# Nanobody variants against a YdhG-like domain-containing protein

A loop methionine stands out on the surface of the target, a YdhG-like domain-containing protein. Beside it, strands present valine, tryptophan and tyrosine side chains, and lysine-rich loops and a helix border the site. The binder is a nanobody (VHH) of 116 residues.

Target sequence: MNKKVLEYINKQKPSQKEIIERLRDIILRTYPDIEEELKMGVPWYEGKYYIVGLKDHVNLGFSIEGLSEEEKKLFEGTGKTMKHIKIFSPEEINEEKIVKLLKVVRKV

Starting nanobody: QLQLVESGGGLVQAGGSMRLSCAASGSGSYDIAGWHRQAPGKQRELVAAIVGEYATYDDSVKGRFTISRDNTKNTVYLQMNSLKVEDTAVYYCARGDVDDMKWGYWGQGTQVTVSS

The two are predicted to dock like this:
């Protein structure tokens, strides 16, 4: 249980808080032993994923290192090493889709 | 290209206050802001960051330091209160892009020395 990550989540406004809590839960259930840290002021998971609350949505971030051009198309954003998906409400969370994206990046 | 200039450092007595400023000029993305510090013989550590609408702080400065920004002046501040000798370090401002989630731009640093 990472205290700094919990503090980050508890500062978020209610809609973002719920989205972030659910995304974190999905990551931890998919990879129970994954290392979690607060880095750059946001939650990170072994440098492969991050979660950041923004004004009207949440970005779930993914490392695109080693991905094919076809695999990179699954993600949004203009980053060269990281891309993301945007989640605007809890109702947009599709756990099956998110788990598939997590596994594309980690490859096992 | 974004350039960052820190100011406001110097010598202060323990228990005192100081405000650091970091003015950004030029082109580039900088929607993430932070302050790092490096004491002699230690690794550089993140002290405070603003990402989105929220600030986060290292436990060693929580309650004493406040990060803020003024978008009209393109400037980020670090207000440091109740300073301790262990806060002595070179302080660096940094900016980055939320799309890449990494620090892309750094200032040259400003020395803060807290005397007992």
């Amino acid at each position: 249980m990472n205290k700094k990550v919990l503090e980050y989540i508890n500062k978020q406004k209610p809609s973002q808080k719920e989205i972030i809590e659910r995304l974190r839960d999905i990551i931890l259930r998919t990879y129970p032993d994954i290392e979690e840290e607060l880095k750059m002021g946001v939650p990170w998971y072994e440098g492969k994923y991050y979660i950041v609350g923004l004004k009207d949505h949440v970005n779930l971030g993914f490392s695109i290192e080693g991905l094919s051009e076809e695999e990179k198309k699954l993600f949004e954003g203009t980053g060269k090493t990281m891309k993301h998906i945007k989640i605007f409400s809890p109702e947009e969370i599709n756990e099956e889709k998110i788990v598939k994206l997590l596994k594309v990046v980690r490859k096992v | 290209q974004l350039q960052l200039v820190e100011s406001g450092g110097g010598l202060v007595q323990a228990g005192g206050s100081m405000r650091l400023s970091c003015a950004a000029s030029g082109s580039g993305s900088y929607d993430i802001a932070g302050w790092h510090r490096q004491a002699p013989g230690k690794q550089r550590e993140l002290v405070a960051a603003i990402v989105g609408e929220y600030a986060t702080y290292d436990d060693s400065v929580k309650g004493r330091f406040t990060i803020s920004r003024d978008n009209t002046k393109n400037t980020v501040y670090l207000q440091m209160n109740s300073l301790k000798v262990e806060d002595t370090a070179v302080y660096y401002c940094a900016r980055g892009d939320v799309d890449d989630m990494k620090w892309g731009y750094w200032g040259q640093g400003t020395q803060v020395t807290v005397s007992s």

Every structure and binding effect described here comes from computation, not measurement. Residues are numbered sequentially along each chain, without an antibody numbering scheme. Each round is compared with the working design, the highest-ranked variant up to that point.

## Round 1: E53Q + D99P

In the starting nanobody, Glu53 of CDR2 rests against target Lys55, and Asp99 of CDR3 forms a hydrogen bond with target Thr78. Replacing both has a negative predicted effect, and neither change is kept. Gln53 finds no stable partner, while Pro99 bonds to target Tyr50 through its backbone. Losing two acidic groups beside a lysine-rich surface may be the cost, although their shares cannot be separated.

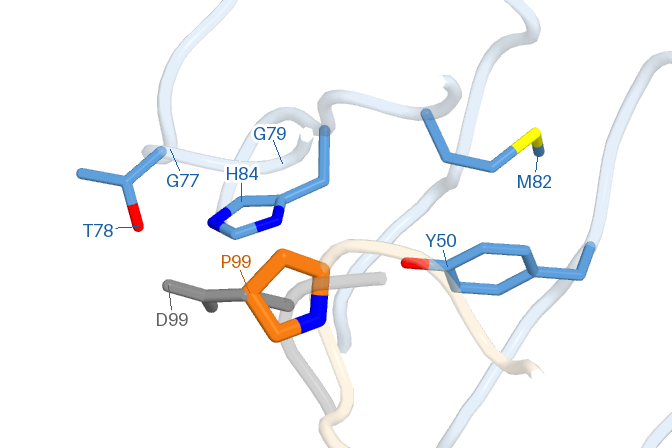
D99P near target Tyr50, Thr78, Met82 and His84, with the old side chain in gray, the new one in orange and target residues in blue. Here and below, any dashes link polar atoms that lie close in one sampled model; the description keeps to bonds found in a majority of the models.

## Round 2: T56N + V98L

Thr56 in CDR2 lies against target Gly41, and Val98 in CDR3 against target Leu54. The variant ranks about level with the working design and is not adopted. Asn56 adds contact with target Leu38. Leu98 retains Leu54 and gains a backbone hydrogen bond to target Tyr50, but binder Met101 loses target Val42. Gains and losses may cancel.

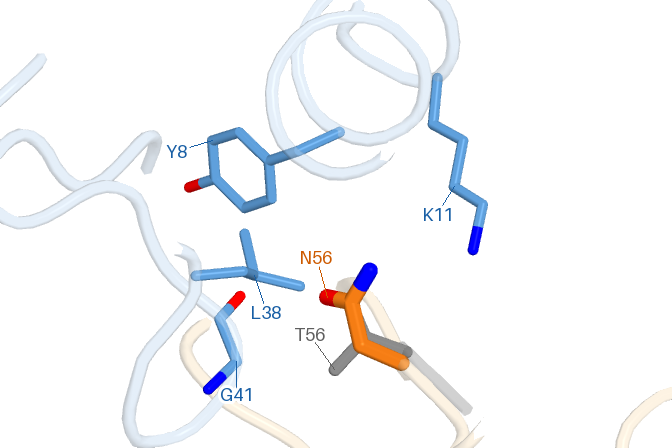
T56N beside target Tyr8, Lys11, Leu38 and Gly41.

## Round 3: Y54F

CDR2 residue Tyr54 sits against target Lys11 and Gln12 and hydrogen-bonds to the backbone of Lys13. Removing its hydroxyl is predicted to be neutral, and tyrosine stays. Phe54 preserves the packing without the hydrogen bond, which suggests that this bond adds little, perhaps because water can satisfy the same groups.

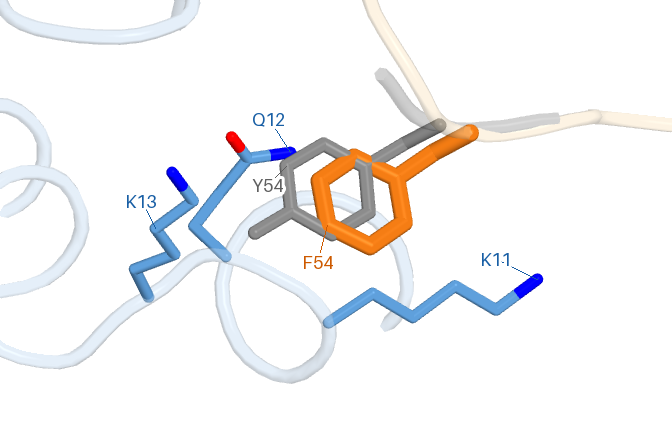
Y54F with target Lys11, Gln12 and Lys13.

## Round 4: G52S + M101A

Gly52 in CDR2 only grazes target Gly53 and Leu54, whereas Met101 in CDR3 reaches into the hydrophobic patch of target Val42, Trp44 and Tyr50. The pair ranks higher and enters the working design.

Ser52 now meets target Leu54, and Ala101 sits against target Trp44 and Thr81. CDR3 also rearranges: Val98 moves from target Leu54 to Trp44 and Tyr50, and Asp99 trades its hydrogen bond with target Thr78 for one with Tyr50. The smaller alanine plausibly makes room for its neighbors, though either change could supply the benefit.

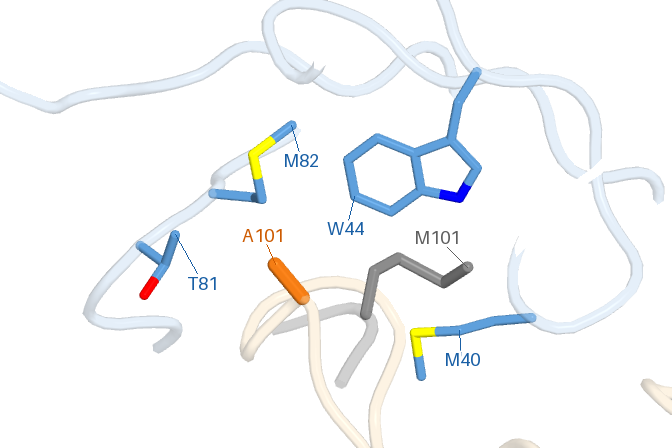
M101A near target Met40, Trp44, Thr81 and Met82, with the old binder laid onto the new pose.

## Round 5: V98M

Binder Val98, now against target Trp44 and Tyr50, becomes a longer, more flexible methionine. The predicted effect is negative, so valine remains. Met98 touches the same aromatic residues without adding partners, and neighboring binder Asp99 loses its hydrogen bond to target Tyr50 and its packing with Tyr50 and Met82. That disturbance is a likely source of the penalty.

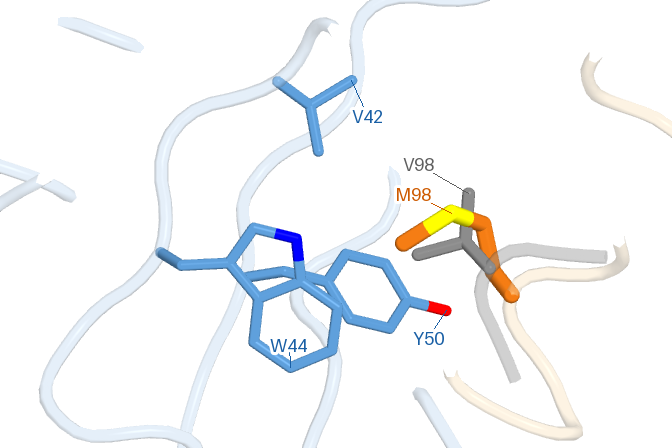
V98M against target Val42, Trp44 and Tyr50.

## Round 6: T56I + D99E

Binder Thr56 contacts target Leu38 and Gly41. Binder Asp99 hydrogen-bonds to target Tyr50 and His84 and pairs backbone to backbone with Met82. With both replaced, the design ranks far lower and is set aside.

Glu99 keeps these bonds, Ile56 lies against target Tyr8 and Leu38, and binder Val51 shifts from target Val52 to Val42. The contacts do not explain so large a drop. Strain from fitting a longer acid into the same network is one possibility.

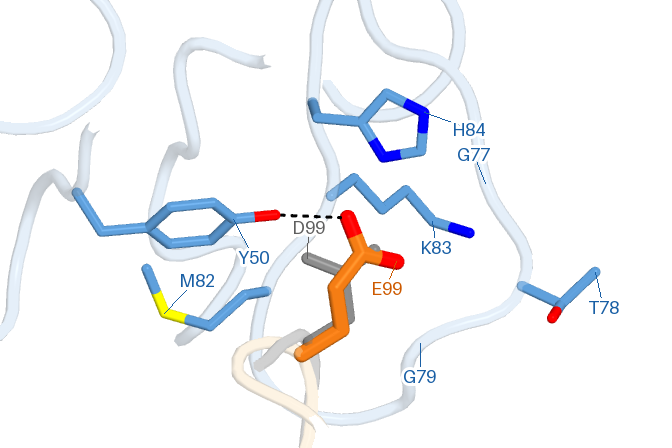
D99E among target Tyr50, Thr78, Met82, Lys83 and His84.

## Round 7: D97R

Asp97 in CDR3 makes only marginal contact with target Met40. Reversing its charge has a positive predicted effect, and the change is carried forward. Arg97 hydrogen-bonds to target Thr78, while binder Val98 loses contact with target Trp44. Arginine's reach probably helps by engaging a loop that the short aspartate leaves untouched.

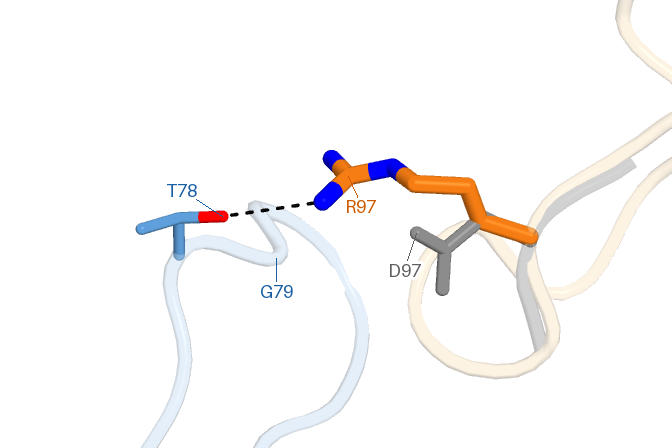
D97R beside target Thr78 and Gly79.

## Round 8: A101W

Tryptophan replaces binder Ala101, which rests on target Trp44 and Thr81. This variant ranks lower, leaving alanine in place. Trp101 spreads across target Met40, Val42, Trp44, Tyr50 and Val52 and hydrogen-bonds to Tyr50. Meanwhile, binder Val98 loses its packing on that tyrosine, Asp99 loses its bond to it, and Val51 leaves target Val52. The large ring appears to gain its contacts by displacing more useful ones.

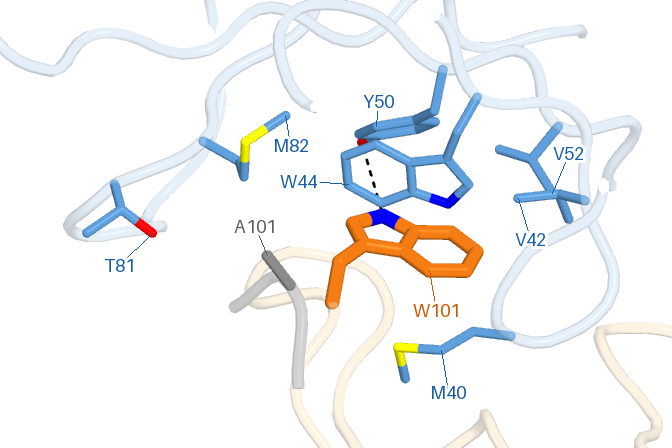
A101W with target Met40, Val42, Trp44, Tyr50 and Val52.

## Round 9: I32A + V98L

Ile32 in CDR1 leans on target Met40, and binder Val98 on target Tyr50. Together the changes have a positive predicted effect, and both join the working design.

Ala32 scarcely reaches Met40, but Leu98 now covers target Met40, Val42, Tyr50 and Val52, and binder Val51 regains Val42. Leucine brings no net gain in round 2, where it accompanies T56N and the binder still has Ile32 and Met101. Its value may therefore depend on small neighbors leaving the patch open.

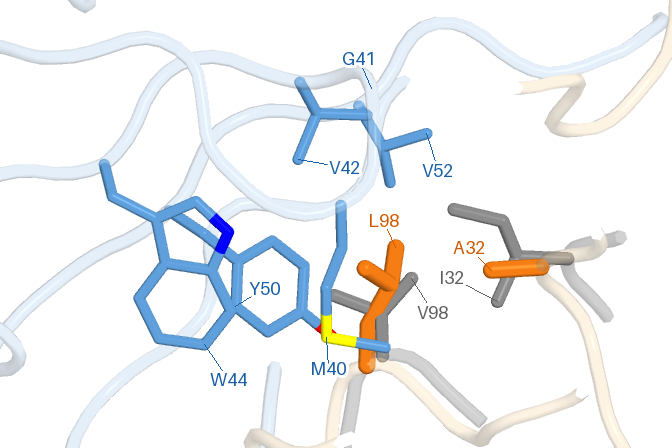
I32A + V98L at target Met40, Val42, Trp44, Tyr50 and Val52.

## Round 10: T56D + L98F

Binder Thr56 touches target Leu38, and binder Leu98 occupies the hydrophobic patch. The double change ranks lower and is dropped. Asp56 forms a salt bridge with target Lys4 and Phe98 adds target Trp44, yet the bond from binder Arg97 to target Thr78 disappears. The rigid ring may shift CDR3, although a cost from the aspartate cannot be excluded.

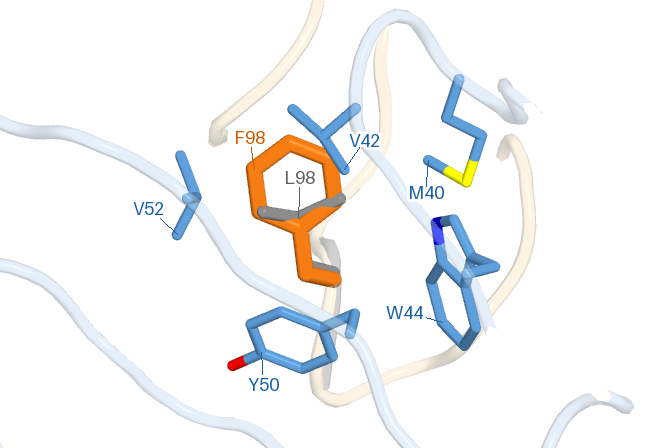
L98F among target Met40, Val42, Trp44, Tyr50 and Val52.

## Round 11: D58S + D100T

Both aspartates are peripheral: Asp58 in CDR2 brushes target Lys4, and Asp100 in CDR3 skims target Gly79, Lys80 and Thr81. The predicted effect is strongly negative, so both are retained.

Ser58 and Thr100 remain at the margin, while binder Arg97 loses target Thr78 and binder Asp99 loses target Lys83. Direct contacts at the changed positions explain little. The acids may attract nearby lysines over a distance, or Asp100 may support the shape of CDR3.

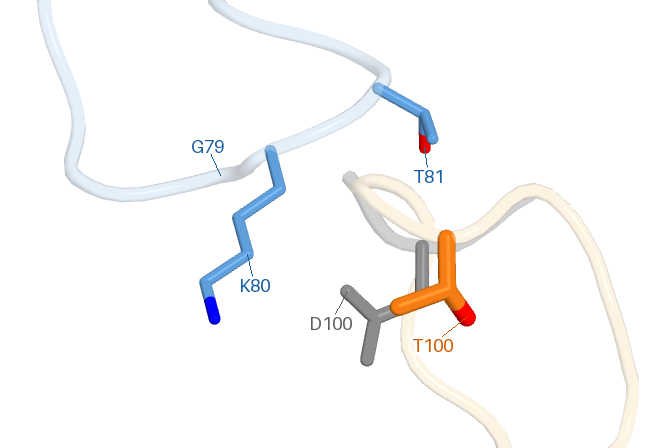
D100T beside target Gly79, Lys80 and Thr81.

## Round 12: Y54Q + D100T

Binder Tyr54 engages target Lys11 through Lys13, while binder Asp100 lies loosely along the target's Gly79 to Thr81 loop. Changing them together ranks far lower, and the working design stands. Gln54 still contacts Lys11 and Gln12 and bonds to the Lys11 backbone, but Thr100 has no lasting partner. D100T is common to two large drops, which casts suspicion on it without isolating it.

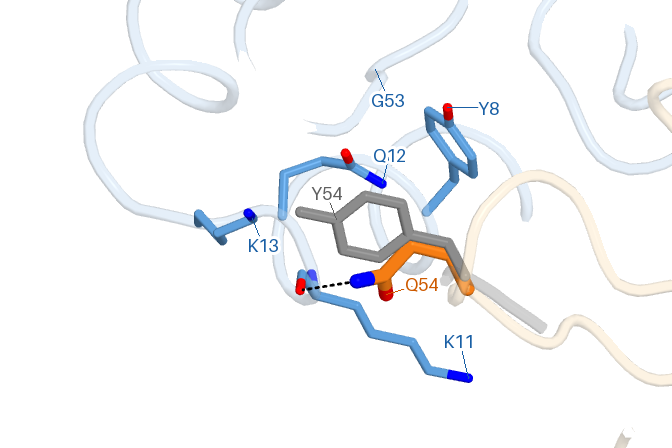
Y54Q near target Tyr8, Lys11, Gln12 and Lys13.

## Round 13: T56S

This change removes a methyl group from binder Thr56, which rests against target Leu38. The ranking is essentially unchanged, and threonine is kept. Ser56 makes only glancing contact with target Lys11, Leu38 and Gly41, so the threonine's packing seems to contribute little.

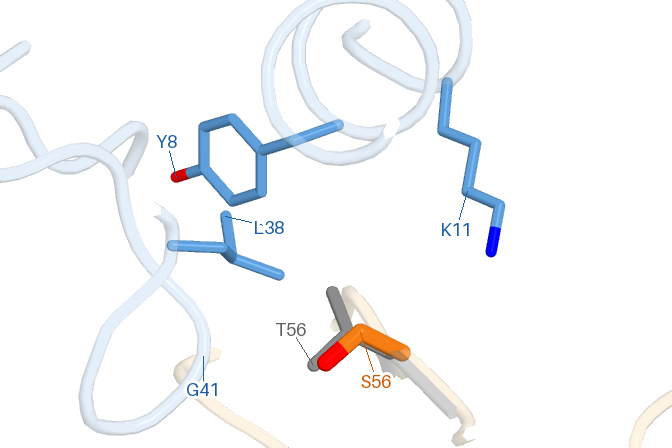
T56S with target Tyr8, Lys11, Leu38 and Gly41.

## Round 14: S52T + L98V

Binder Ser52 meets target Leu54, and binder Leu98 spans target Met40, Val42, Tyr50 and Val52. A negative predicted effect rules out the pair. Thr52 preserves the Leu54 contact, whereas Val98 reaches only Tyr50. Reduced coverage of the hydrophobic patch is the likelier cause.

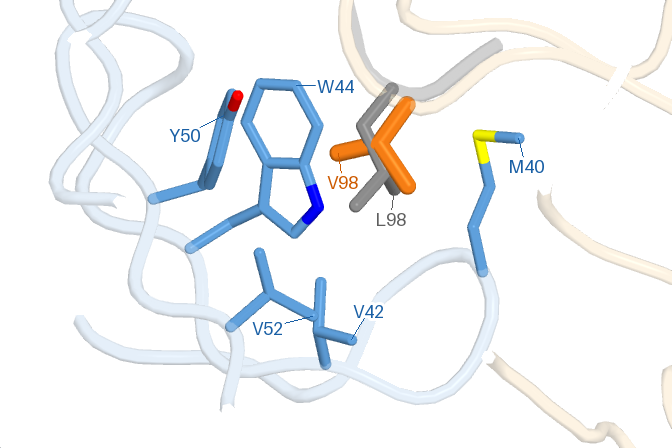
L98V at target Met40, Val42, Trp44, Tyr50 and Val52.

## Round 15: Y54Q + D99V

Binder Tyr54 lies along target Lys11 through Lys13, and binder Asp99 bonds to target Tyr50, Met82 and His84 while touching Lys83. The variant ranks far lower and is discarded.

Val99 instead contacts target Glu65 and Thr81, and Gln54 moves to target Leu54. Binder Ser52, Ala55 and Thr56 all lose interactions. Valine cannot reproduce the aspartate's side-chain hydrogen bonds, and altering both loops at once probably unsettles the wider interface.

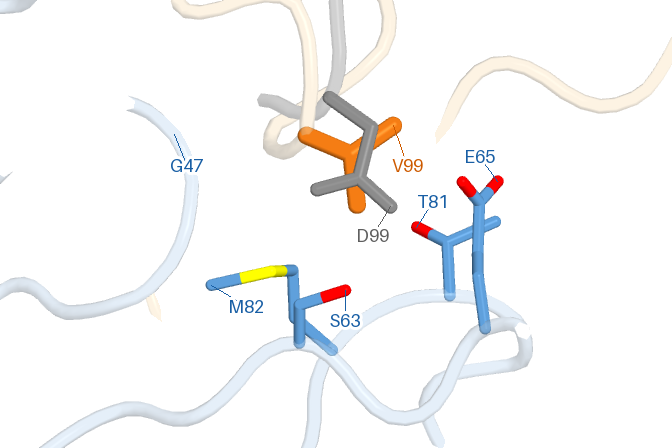
D99V near target Ser63, Glu65, Thr81 and Met82, with the old binder laid onto the new pose.

## Round 16: A49I + Y57R

In CDR2, Ala49 lightly touches target Met40 and Gly41, and Tyr57 has no consistent target partner. Their replacement has a strongly negative predicted effect and is not carried forward. Ile49 presses against Met40 and Gly41, while Arg57 only grazes target Lys11. Binder Tyr54 and Ala55 lose their hydrogen bonds to target Lys13 and Lys11. Added bulk, or a positive charge near these lysines, may push CDR2 away.

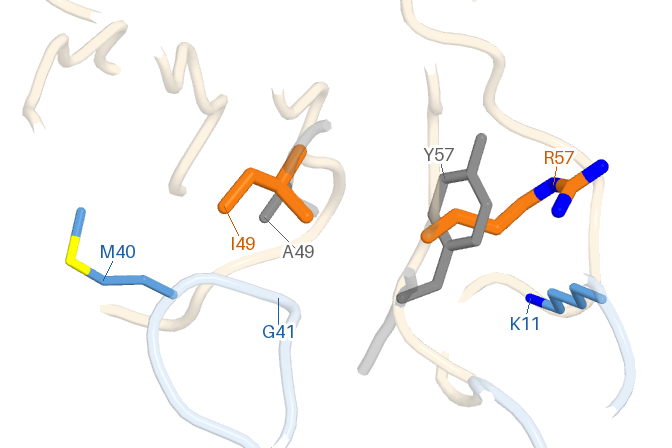
A49I + Y57R with target Lys11, Met40 and Gly41.

## Round 17: G96P

Gly96, near the start of CDR3, is in faint contact with target Met40. Proline here ranks far lower, and glycine stays. Pro96 has no persistent target contact, and the nanobody is modelled in a different pose. Proline's restricted backbone probably prevents the loop conformation that glycine allows.

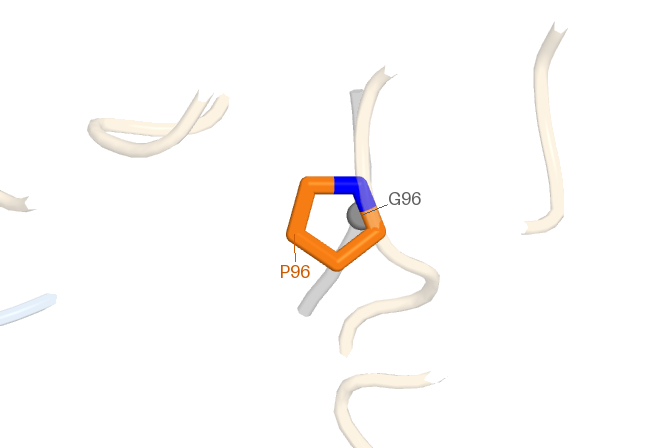
G96P with the old binder laid onto the new pose and no target residue close enough to be drawn.

## The design carrying I32A + G52S + D97R + V98L + M101A

The best design overall combines the changes of rounds 4, 7 and 9. It ranks far higher than the start, and its interface is predicted with confidence.

Final nanobody: QLQLVESGGGLVQAGGSMRLSCAASGSGSYDAAGWHRQAPGKQRELVAAIVSEYATYDDSVKGRFTISRDNTKNTVYLQMNSLKVEDTAVYYCARGRLDDAKWGYWGQGTQVTVSS

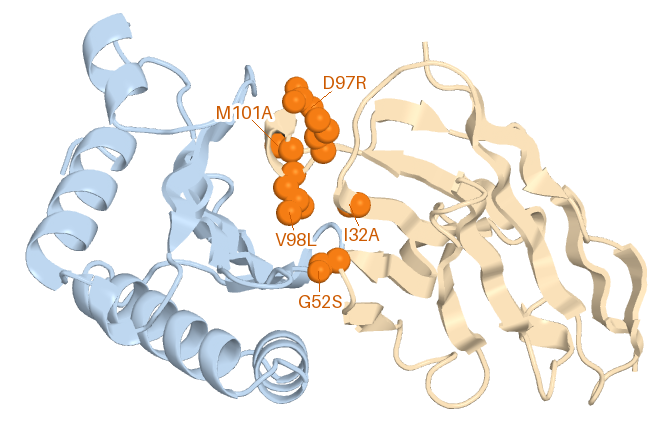
The final complex, with the target in pale blue, the binder in pale orange and side chains that differ from the start as orange spheres.

## What this target wants from a binder

The predictions favor a medium-sized, branched hydrophobic residue, Leu98, on target Met40, Val42, Tyr50 and Val52, with small side chains at binder positions 32 and 101. Binder Val51 and Trp103 complete this packing. Beside it, they favor the short acid Asp99, bonded to target Tyr50, His84 and the Met82 backbone, and the long donor Arg97, which reaches target Thr78.

In CDR2, the favored arrangement places Ser52 against target Leu54, an aromatic ring at position 54 against target Lys11 and Gln12, and the Ala55 backbone bonded to Lys11. The hydroxyl of binder Tyr54 and the methyl of Thr56 appear dispensable. Modelled salt bridges join binder Glu53 to target Lys13 and framework Lys62 to target Glu7.

The predictions disfavor tryptophan at binder position 101, methionine at 98 and proline at 96. Paired changes also argue, less directly, against replacing Asp99 or Asp100, putting phenylalanine at 98, or combining bulk at 49 with positive charge at 57. On this surface, extra contacts tend to rank lower when they come at the expense of a neighbor's hydrogen bonds.